Minibinder variants against an actinomycete OsmC family protein

The target is an OsmC family protein from Actinomycetes, or possibly one domain of it. The binding site is a mostly helical surface that mixes small hydrophobic side chains with tyrosine, arginine and histidine.

Target sequence: MASGNVNVEHVDGDVYEIHVRGHHLTVDQPVDVGGTDKAPTPTELFAASLAACVSFYAGRYLDRHGDDRTGLRVHADFDMATDRPARVAAIRVTIDPPVGFPTDRIPALTAVARHCTIHNTLLNPPEVTITVE

Starting minibinder, 72 residues: GMTPREMIRELKRLVDRYEAASGEEAKRLRAQANAAIDSIWDALDALPDKEYNDEVDALYVEYDALQQRARQ

Computed backbone of the complex, before any changes:
């Protein structure tokens, strides 16, 4: 069974570094809420992870049909909840396929992209445990 | 073992029965449908790229629709 780990370390103020398999990302907050606006927020990365996962599956679909991925774009908008608790309430993902992509294949592309790992995870949320050691 | 088309055909039978059932029977059928859903996804994802064609596209579309019905 495959597993993974992610490590996050404080840098300065609201800036943290994320380390995974030798790669790194930075997170921060906007200036108007006390950050330095040097990197995306955790909620932005949450939405970005879904958009990226959709991009991967859409790209694989194109490859499987012998199509060039050039021009494939994926866009996501998200809304925060207006009630408690604070959370992402909605994410809307749009796939812009390459120029010339046949419209009769849109249903299959959509079906494949909707079964990306992150979307599956949102539909079947993991068990979460948070502890202090 | 079963082909992906056969698996989807069986899932359709389970989902049809689930939608017509109530109480403990519906719960049992939903559990069976969910297990079948996981198996079908694995089978479709395991297909070699050279076997990926219009029939496989149709299987994904049918599978997606059945999964949505089963989660109601």
């Amino acid at each position: 069974m495959a597993s993974g780990n992610v490590n996050v370390e404080h840098v300065d103020g609201d800036v943290y570094e994320i380390h995974v398999r030798g790669h790194h990302l930075t997170v921060d907050q906007p200036v108007d809420v006390g950050g330095t606006d040097k990197a995306p927020t955790p909620t932005e990365l949450f939405a970005a992870s879904l958009a990226a996962c959709v991009s991967f599956y859409a790209g694989r679909y194109l490859d499987r049909h012998g199509d060039d991925r050039t021009g494939l774009r994926v866009h996501a908008d998200f809304d925060m909840a207006t009630d408690r608790p604070a959370r992402v309430a909605a994410i809307r993902v749009t796939i812009d396929p390459p120029v010339g992509f046949p419209t009769d294949r849109i249903p299959a592309l959509t079906a494949v992209a909707r079964h990306c790992t992150i979307h599956n995870t949102l539909l079947n949320p993991p068990e979460v445990t948070i502890t202090v050691e | 073992g079963m082909t992906p088309r056969e698996m989807i055909r069986e899932l359709k039978r389970l989902v049809d029965r689930y939608e017509a059932a109530s109480g403990e029977e519906a719960k049992r059928l939903r559990a069976q449908a969910n297990a079948a859903i996981d198996s079908i996804w694995d089978a479709l994802d395991a297909l070699p790229d050279k076997e990926y064609n219009d029939e496989v596209d149709a299987l994904y579309v049918e599978y997606d629709a059945l999964q949505q019905r089963a989660r109601q």

The binder meets the site with its second and third helices and the loop between them. All structures and binding effects here come from computation, not measurement. Each mutant is made from, and compared with, the best design so far, called the template.

R71A trims a binder arginine at the end of helix 3 that grazes target Leu123 and Asn124. The mutant's predicted engagement with the target remains steady. Alanine still brushes Leu123, and the arginine's light contacts probably add little. The template is unchanged.

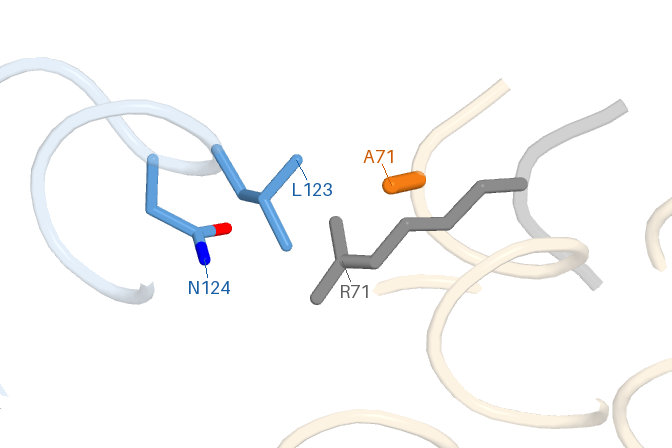
R71A beside target Leu123 and Asn124, with the old side chain gray, the new one orange and target residues blue. Only one of the repeated predictions is pictured each time, with dashes for its possible hydrogen bonds; some don't hold up in repeat predictions, and the text doesn't count them.

D64T replaces a helix 3 aspartate that lies against target Ala111, Arg114 and His115 and forms a salt bridge with Arg114. This mutant should bind less tightly than the template, by prediction. Its pose is too uncertain to read contacts from, but losing the charge opposite the arginine is a plausible cause.

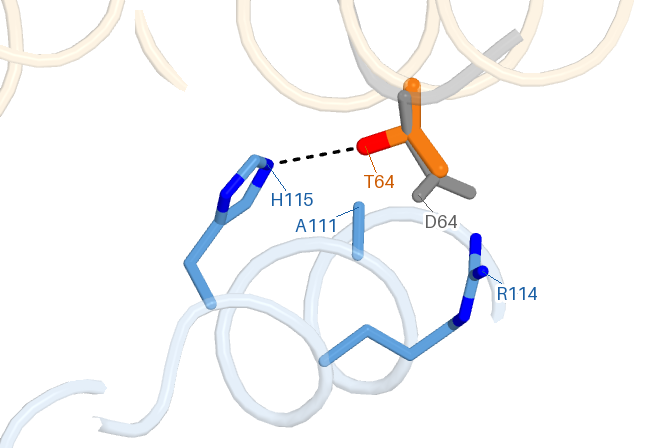
D64T with target Ala111, Arg114 and His115.

Y60V exchanges a helix 3 tyrosine that rests on target Val112. We'd expect binding on par with the template's. Valine contacts target Ala111 instead, suggesting that a smaller hydrophobic group can also serve this nonpolar patch. The mutation is not kept.

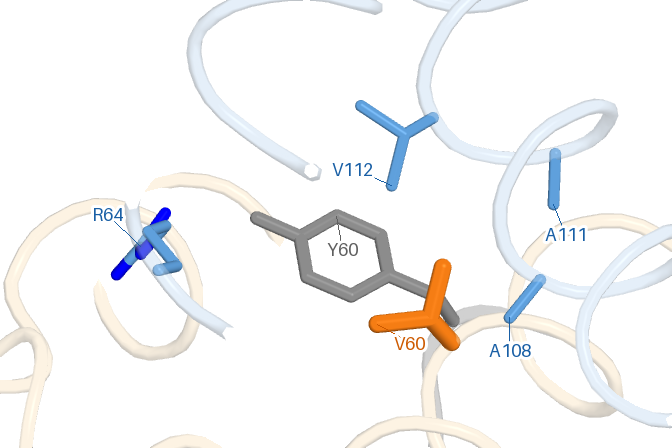
Y60V with target Arg64, Ala108, Ala111 and Val112.

A20K changes a helix 1 alanine that has no stable contact with the target. With A20K, the modelled binder appears to bind just as tightly. Lysine finds no partner on the target either, presumably because it lies away from the interface, and the template keeps alanine.

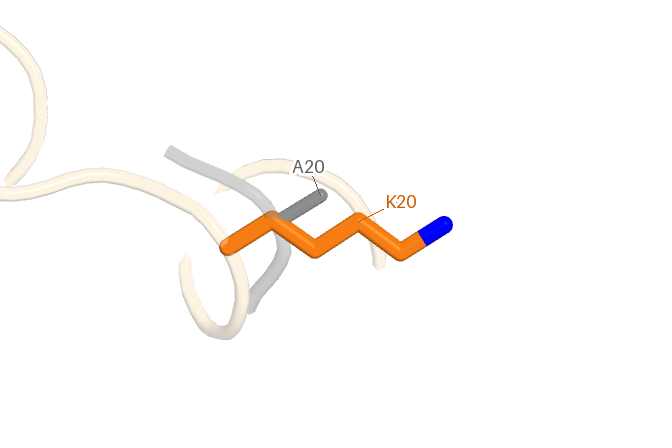
A20K, with no target residue near enough to draw.

Q67K replaces a helix 3 glutamine that leans on target His115 and hydrogen-bonds to it. The Q67K form is predicted to grip the target more tightly, and it becomes the template. Lysine retains the hydrogen bond without the packing. Its longer reach may place the donor better, though the contacts alone do not explain the gain.

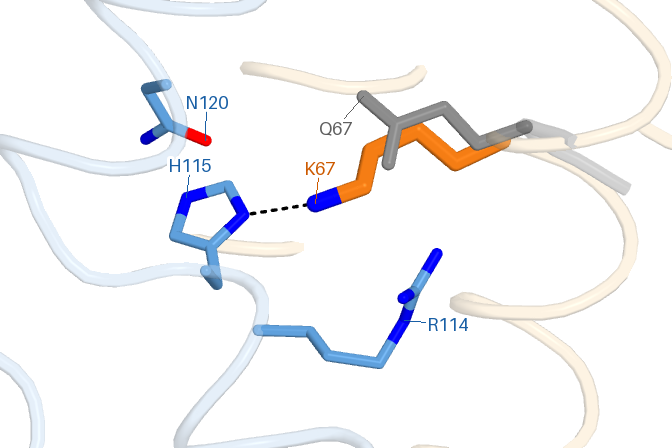
Q67K with target Arg114, His115 and Asn120.

L44A shortens a helix 2 leucine whose backbone hydrogen-bonds to target Arg64. When it comes to L44A, predicted binding gets worse. Alanine only skims Arg64, and binder Tyr60 and Lys67 lose their hydrogen bonds to target Arg64 and His115, although binder Asp45 and Trp41 gain polar contacts with those residues. The leucine's bulk may help position its neighbors.

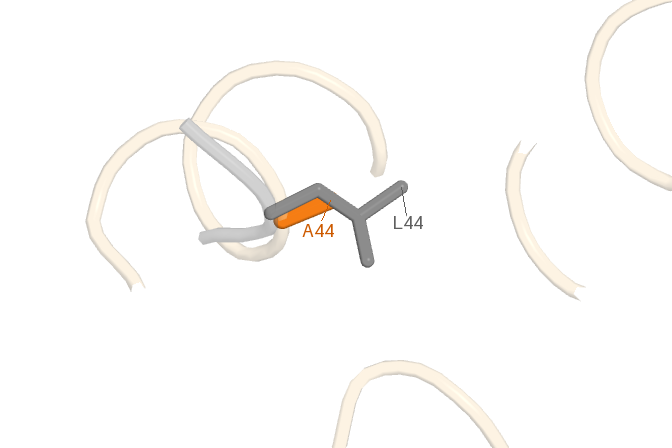
L44A, with no target residue in drawing range.

D57A removes a helix 3 carboxylate that hydrogen-bonds to target Tyr61 and His65 and sits against Tyr61 and Ala108. The mutant's engagement is predicted to fade. The binder shifts, leaving alanine in faint contact with target Asp104 and Pro107. Some new contacts form, but binder Leu47 and Asp49 lose their links to target Arg64. The aspartate's hydrogen bonds probably hold the binder in register.

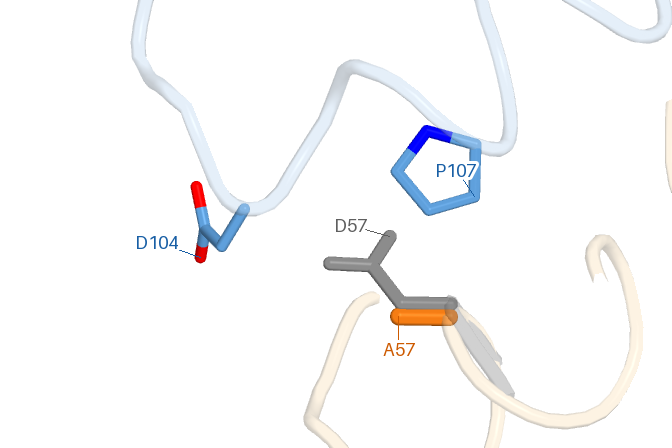
D57A near target Asp104 and Pro107, with the old binder laid onto the new pose.

Y60S replaces the helix 3 tyrosine, which in this template both covers target Val112 and hydrogen-bonds to target Arg64. The mutant is expected to bind less tightly than the template. Serine scarcely reaches target Ala111 and Val112. Since valine is tolerated here, the likely problem is too little hydrophobic surface.

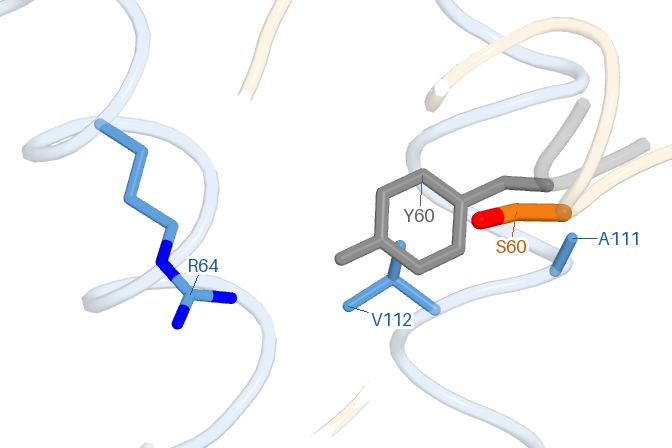
Y60S with target Arg64, Ala111 and Val112.

L44M puts methionine in place of the leucine whose backbone bonds to target Arg64. We'd expect binding to match the template's. Methionine makes only glancing contact with Arg64, and binder Tyr60 loses its hydrogen bond to that residue. Alanine causes these losses too, so hydrophobic bulk probably matters more than either bond. Leucine stays.

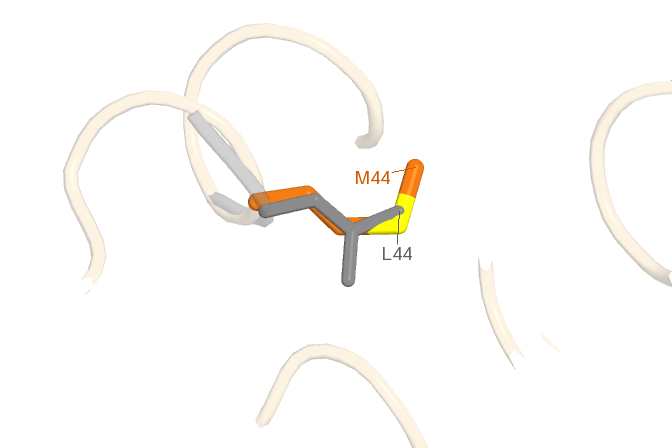
L44M, with no target residue close enough to show.

D64G strips the side chain from the aspartate that touches target Ala111 and pairs with target Arg114. With D64G, the binder appears in the model to bind less tightly. Glycine makes no lasting contact, binder Tyr63 stops packing against target His115, and binder Gln68 loses a hydrogen bond to Arg114. As with threonine, the missing charge is the likely cause, and glycine may also loosen the helix.

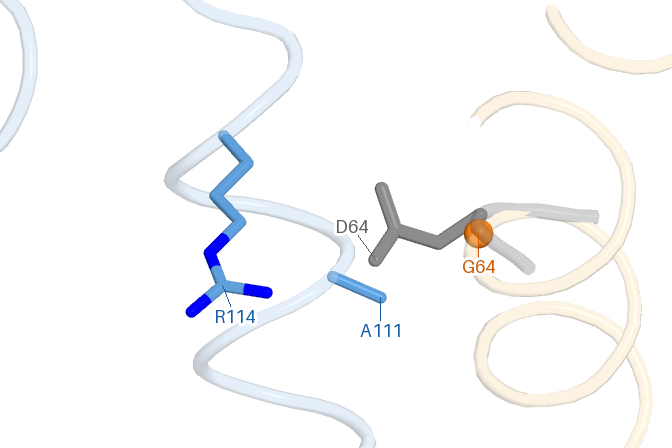
D64G with target Ala111 and Arg114.

Y63L replaces a helix 3 tyrosine that lies against target His115 and hydrogen-bonds to it. The Y63L form is predicted to grip the target far more tightly, and the mutation joins Q67K in the template. Leucine itself has no persistent target contact. Binder Trp41 trades target Tyr57 for Ala111, and binder Gln68 loses its hydrogen bond to target Arg114. Removing the ring may let the tryptophan settle better, but the contacts do not clearly account for so large a gain.

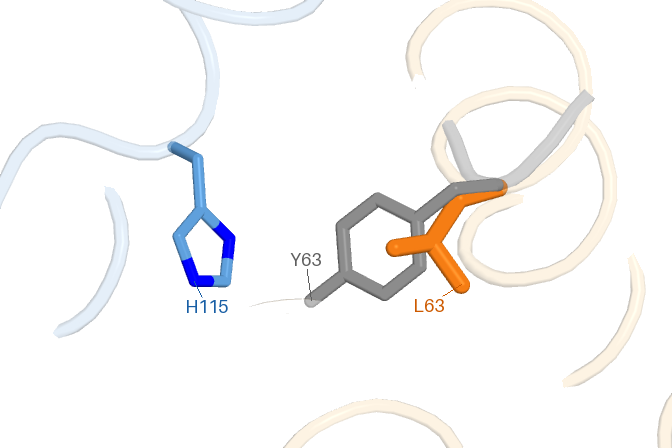
Y63L with target His115.

Y52N changes the binder's loop tyrosine, which nestles against target Tyr61, Arg64 and His65. Here, computed binding gets much worse. Asparagine holds no stable contact, the pose shifts, and binder Leu44, Leu47 and Asp49 all lose their bonds to Arg64. A short polar side chain probably cannot fill the space that seats the loop.

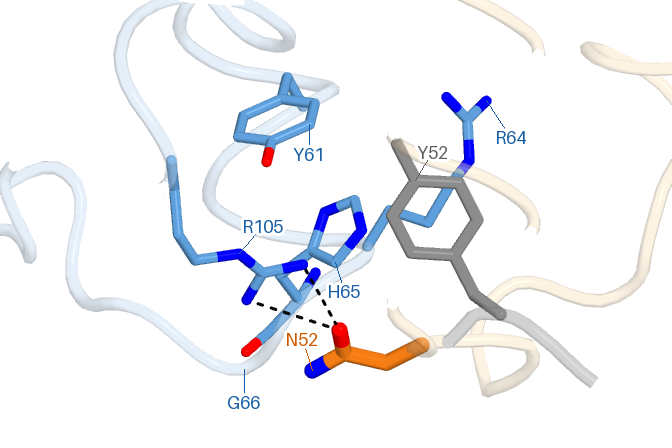
Y52N with target Tyr61, Arg64, His65, Gly66 and Arg105.

V61F enlarges a helix 3 valine that fits against target Pro107 and Ala108. The mutant's predicted engagement fades sharply. Phenylalanine keeps the Pro107 contact but loses Ala108. The helices likely approach too closely here to accommodate a ring.

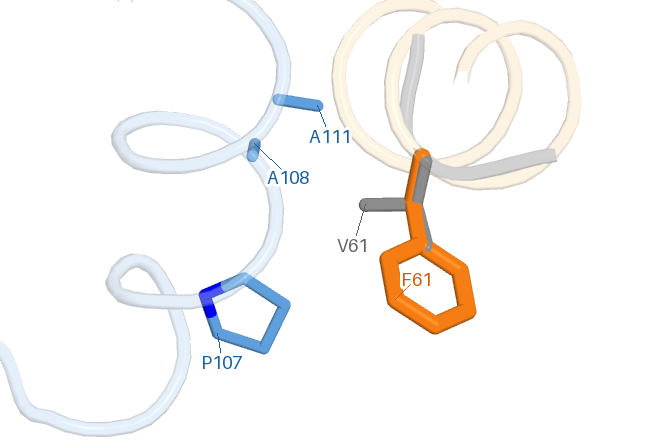
V61F with target Pro107, Ala108 and Ala111.

Y60F takes the hydroxyl off the tyrosine that hydrogen-bonds to target Arg64 and rests on Val112. In the model, this mutant should bind as well as the template. The ring stays on Val112, binder Trp41 moves from target Ala111 to Val112, and binder Asp45 gains a backbone hydrogen bond to Arg64. Together with the valine and serine mutants, this suggests that the position needs hydrophobic contact and can spare the hydroxyl. Tyrosine is retained.

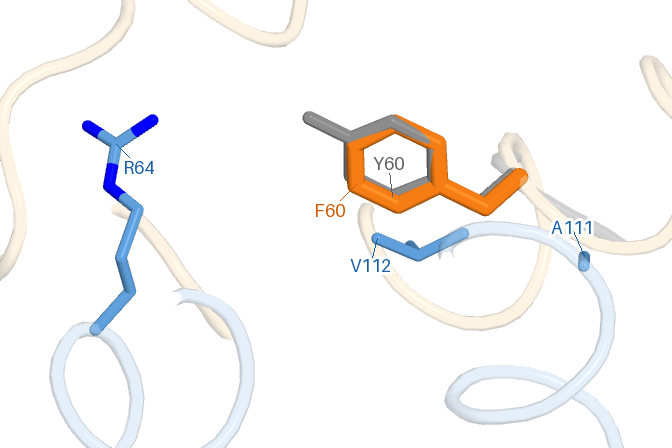
Y60F with target Arg64, Ala111 and Val112.

Y52M swaps the loop tyrosine lying against target Tyr61, Arg64 and His65 for methionine. We'd expect stronger binding than the template's, and the mutation is carried forward. Methionine keeps the same partners. Salt bridges form from binder Asp45 to target Arg64 and from binder Asp57 to target Arg105, while binder Gln68 comes to rest on target Arg114. Unlike asparagine, a long, flexible hydrophobic chain may fill the space while letting neighboring groups draw closer.

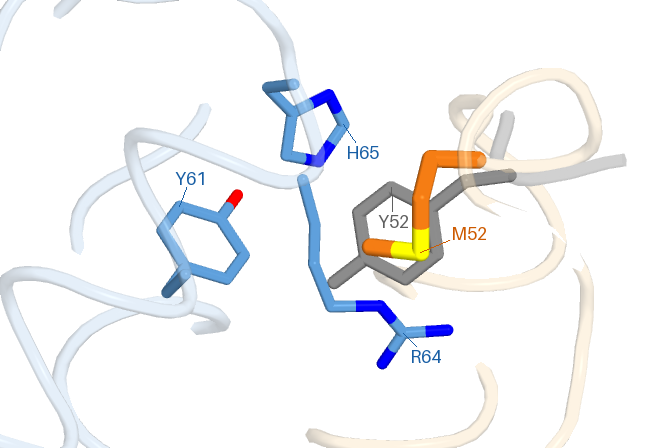
Y52M with target Tyr61, Arg64 and His65.

W41M replaces the helix 2 tryptophan, which now covers target Val112 and His115 and hydrogen-bonds to the histidine. With W41M, the binder is predicted to bind far less tightly. Methionine retains only the packing against His115, and the links from binder Asp57 to target Arg105 and from binder Gln68 to target Arg114 disappear. It probably cannot stand in for the indole's broad face and NH donor.

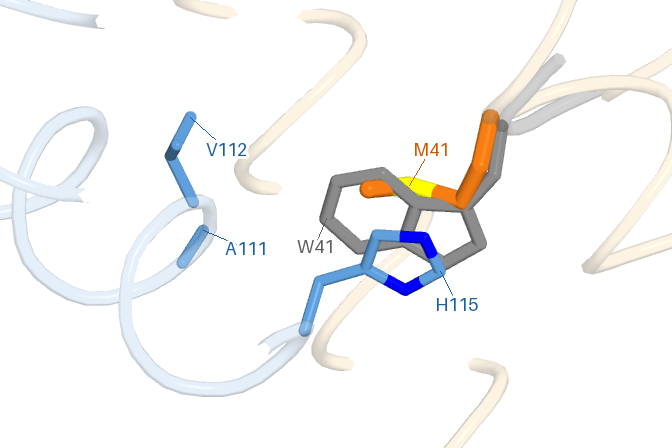
W41M with target Ala111, Val112 and His115.

Q68R changes the helix 3 glutamine that leans on target Arg114. The Q68R form is computed to grip the target about as tightly. The new arginine puts a positive charge near that of Arg114, but flexible side chains at the rim may ease the repulsion. The template keeps glutamine.

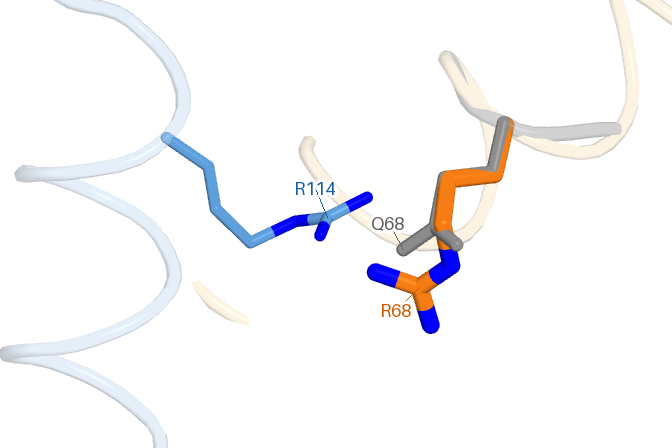
Q68R with target Arg114.

D49E lengthens a loop aspartate that lies against target Arg64 and forms a salt bridge with it. For D49E, predicted binding gets worse. Glutamate still touches Arg64 but gives up the salt bridge and hydrogen-bonds to the backbone of target Gly66. Binder Met52 loses contact with target Tyr61, and binder Asp57 loses its bridge to target Arg105. The extra methylene seems to carry the charge past its partner.

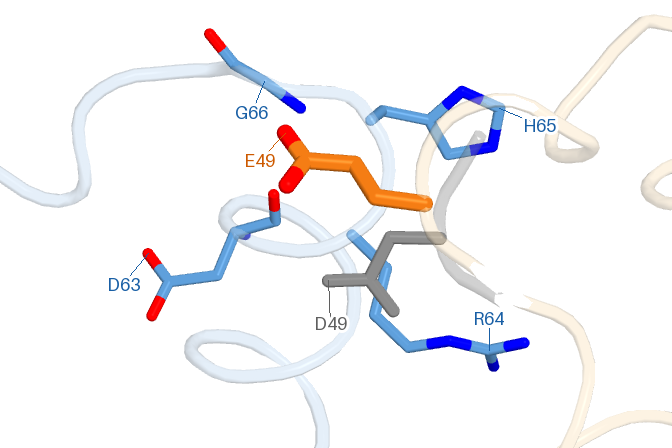
D49E with target Asp63, Arg64, His65 and Gly66.

R71M replaces the arginine at the end of helix 3, which in this template rests on target Leu123 and hydrogen-bonds to its backbone. The mutant's modelled engagement likely holds steady. Methionine keeps the packing without the hydrogen bond, and binder Asp57 loses its bridge to target Arg105, so neither bond seems essential. The mutation is not adopted.

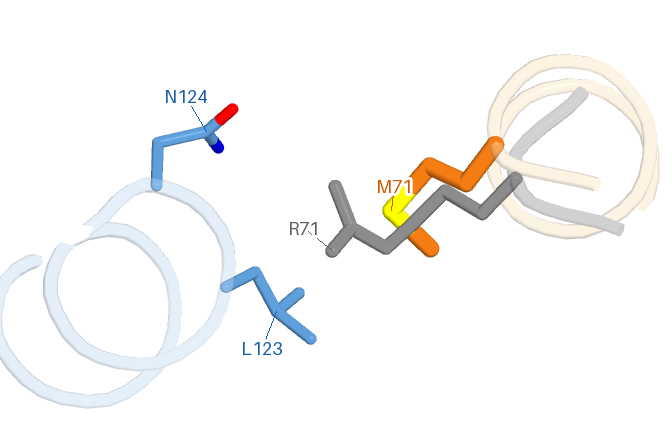
R71M with target Leu123 and Asn124.

The best design overall carries Y52M, Y63L and Q67K. It is predicted to bind far better than the starting design, and its interface is modelled with confidence.

Final sequence: GMTPREMIRELKRLVDRYEAASGEEAKRLRAQANAAIDSIWDALDALPDKEMNDEVDALYVELDALKQRARQ

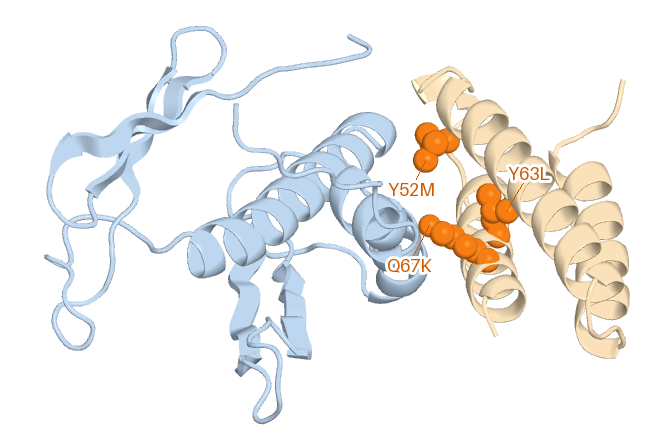
The final complex, with the target pale blue, the binder pale orange and the side chains that differ from the start as orange spheres.

Around target Tyr61, Arg64 and His65, the predictions favor a sizable hydrophobic side chain at binder position 52, with methionine ahead of tyrosine, supported by short acids. Binder Asp49 pairs with target Arg64, and binder Asp57 hydrogen-bonds to target Tyr61 and His65. Leucine or methionine suits nearby binder position 44.

Along the target stretch from Pro107 to Asn120, they favor a binder with tryptophan at 41, a compact valine at 61, a hydrophobic group at 60 and aspartate at 64 opposite target Arg114. Leucine is preferred to tyrosine at binder position 63, and lysine to glutamine at 67, where it hydrogen-bonds to target His115 and Asn120 in the final model. Binder positions 20, 68 and 71 tolerate the substitutions tried.

The binder changes that the predictions disfavor most are a ring at 61, a short polar residue at 52 and methionine in place of Trp41. They also argue against removing the acids at 57 and 64, lengthening the one at 49, and shrinking to alanine at 44 or serine at 60.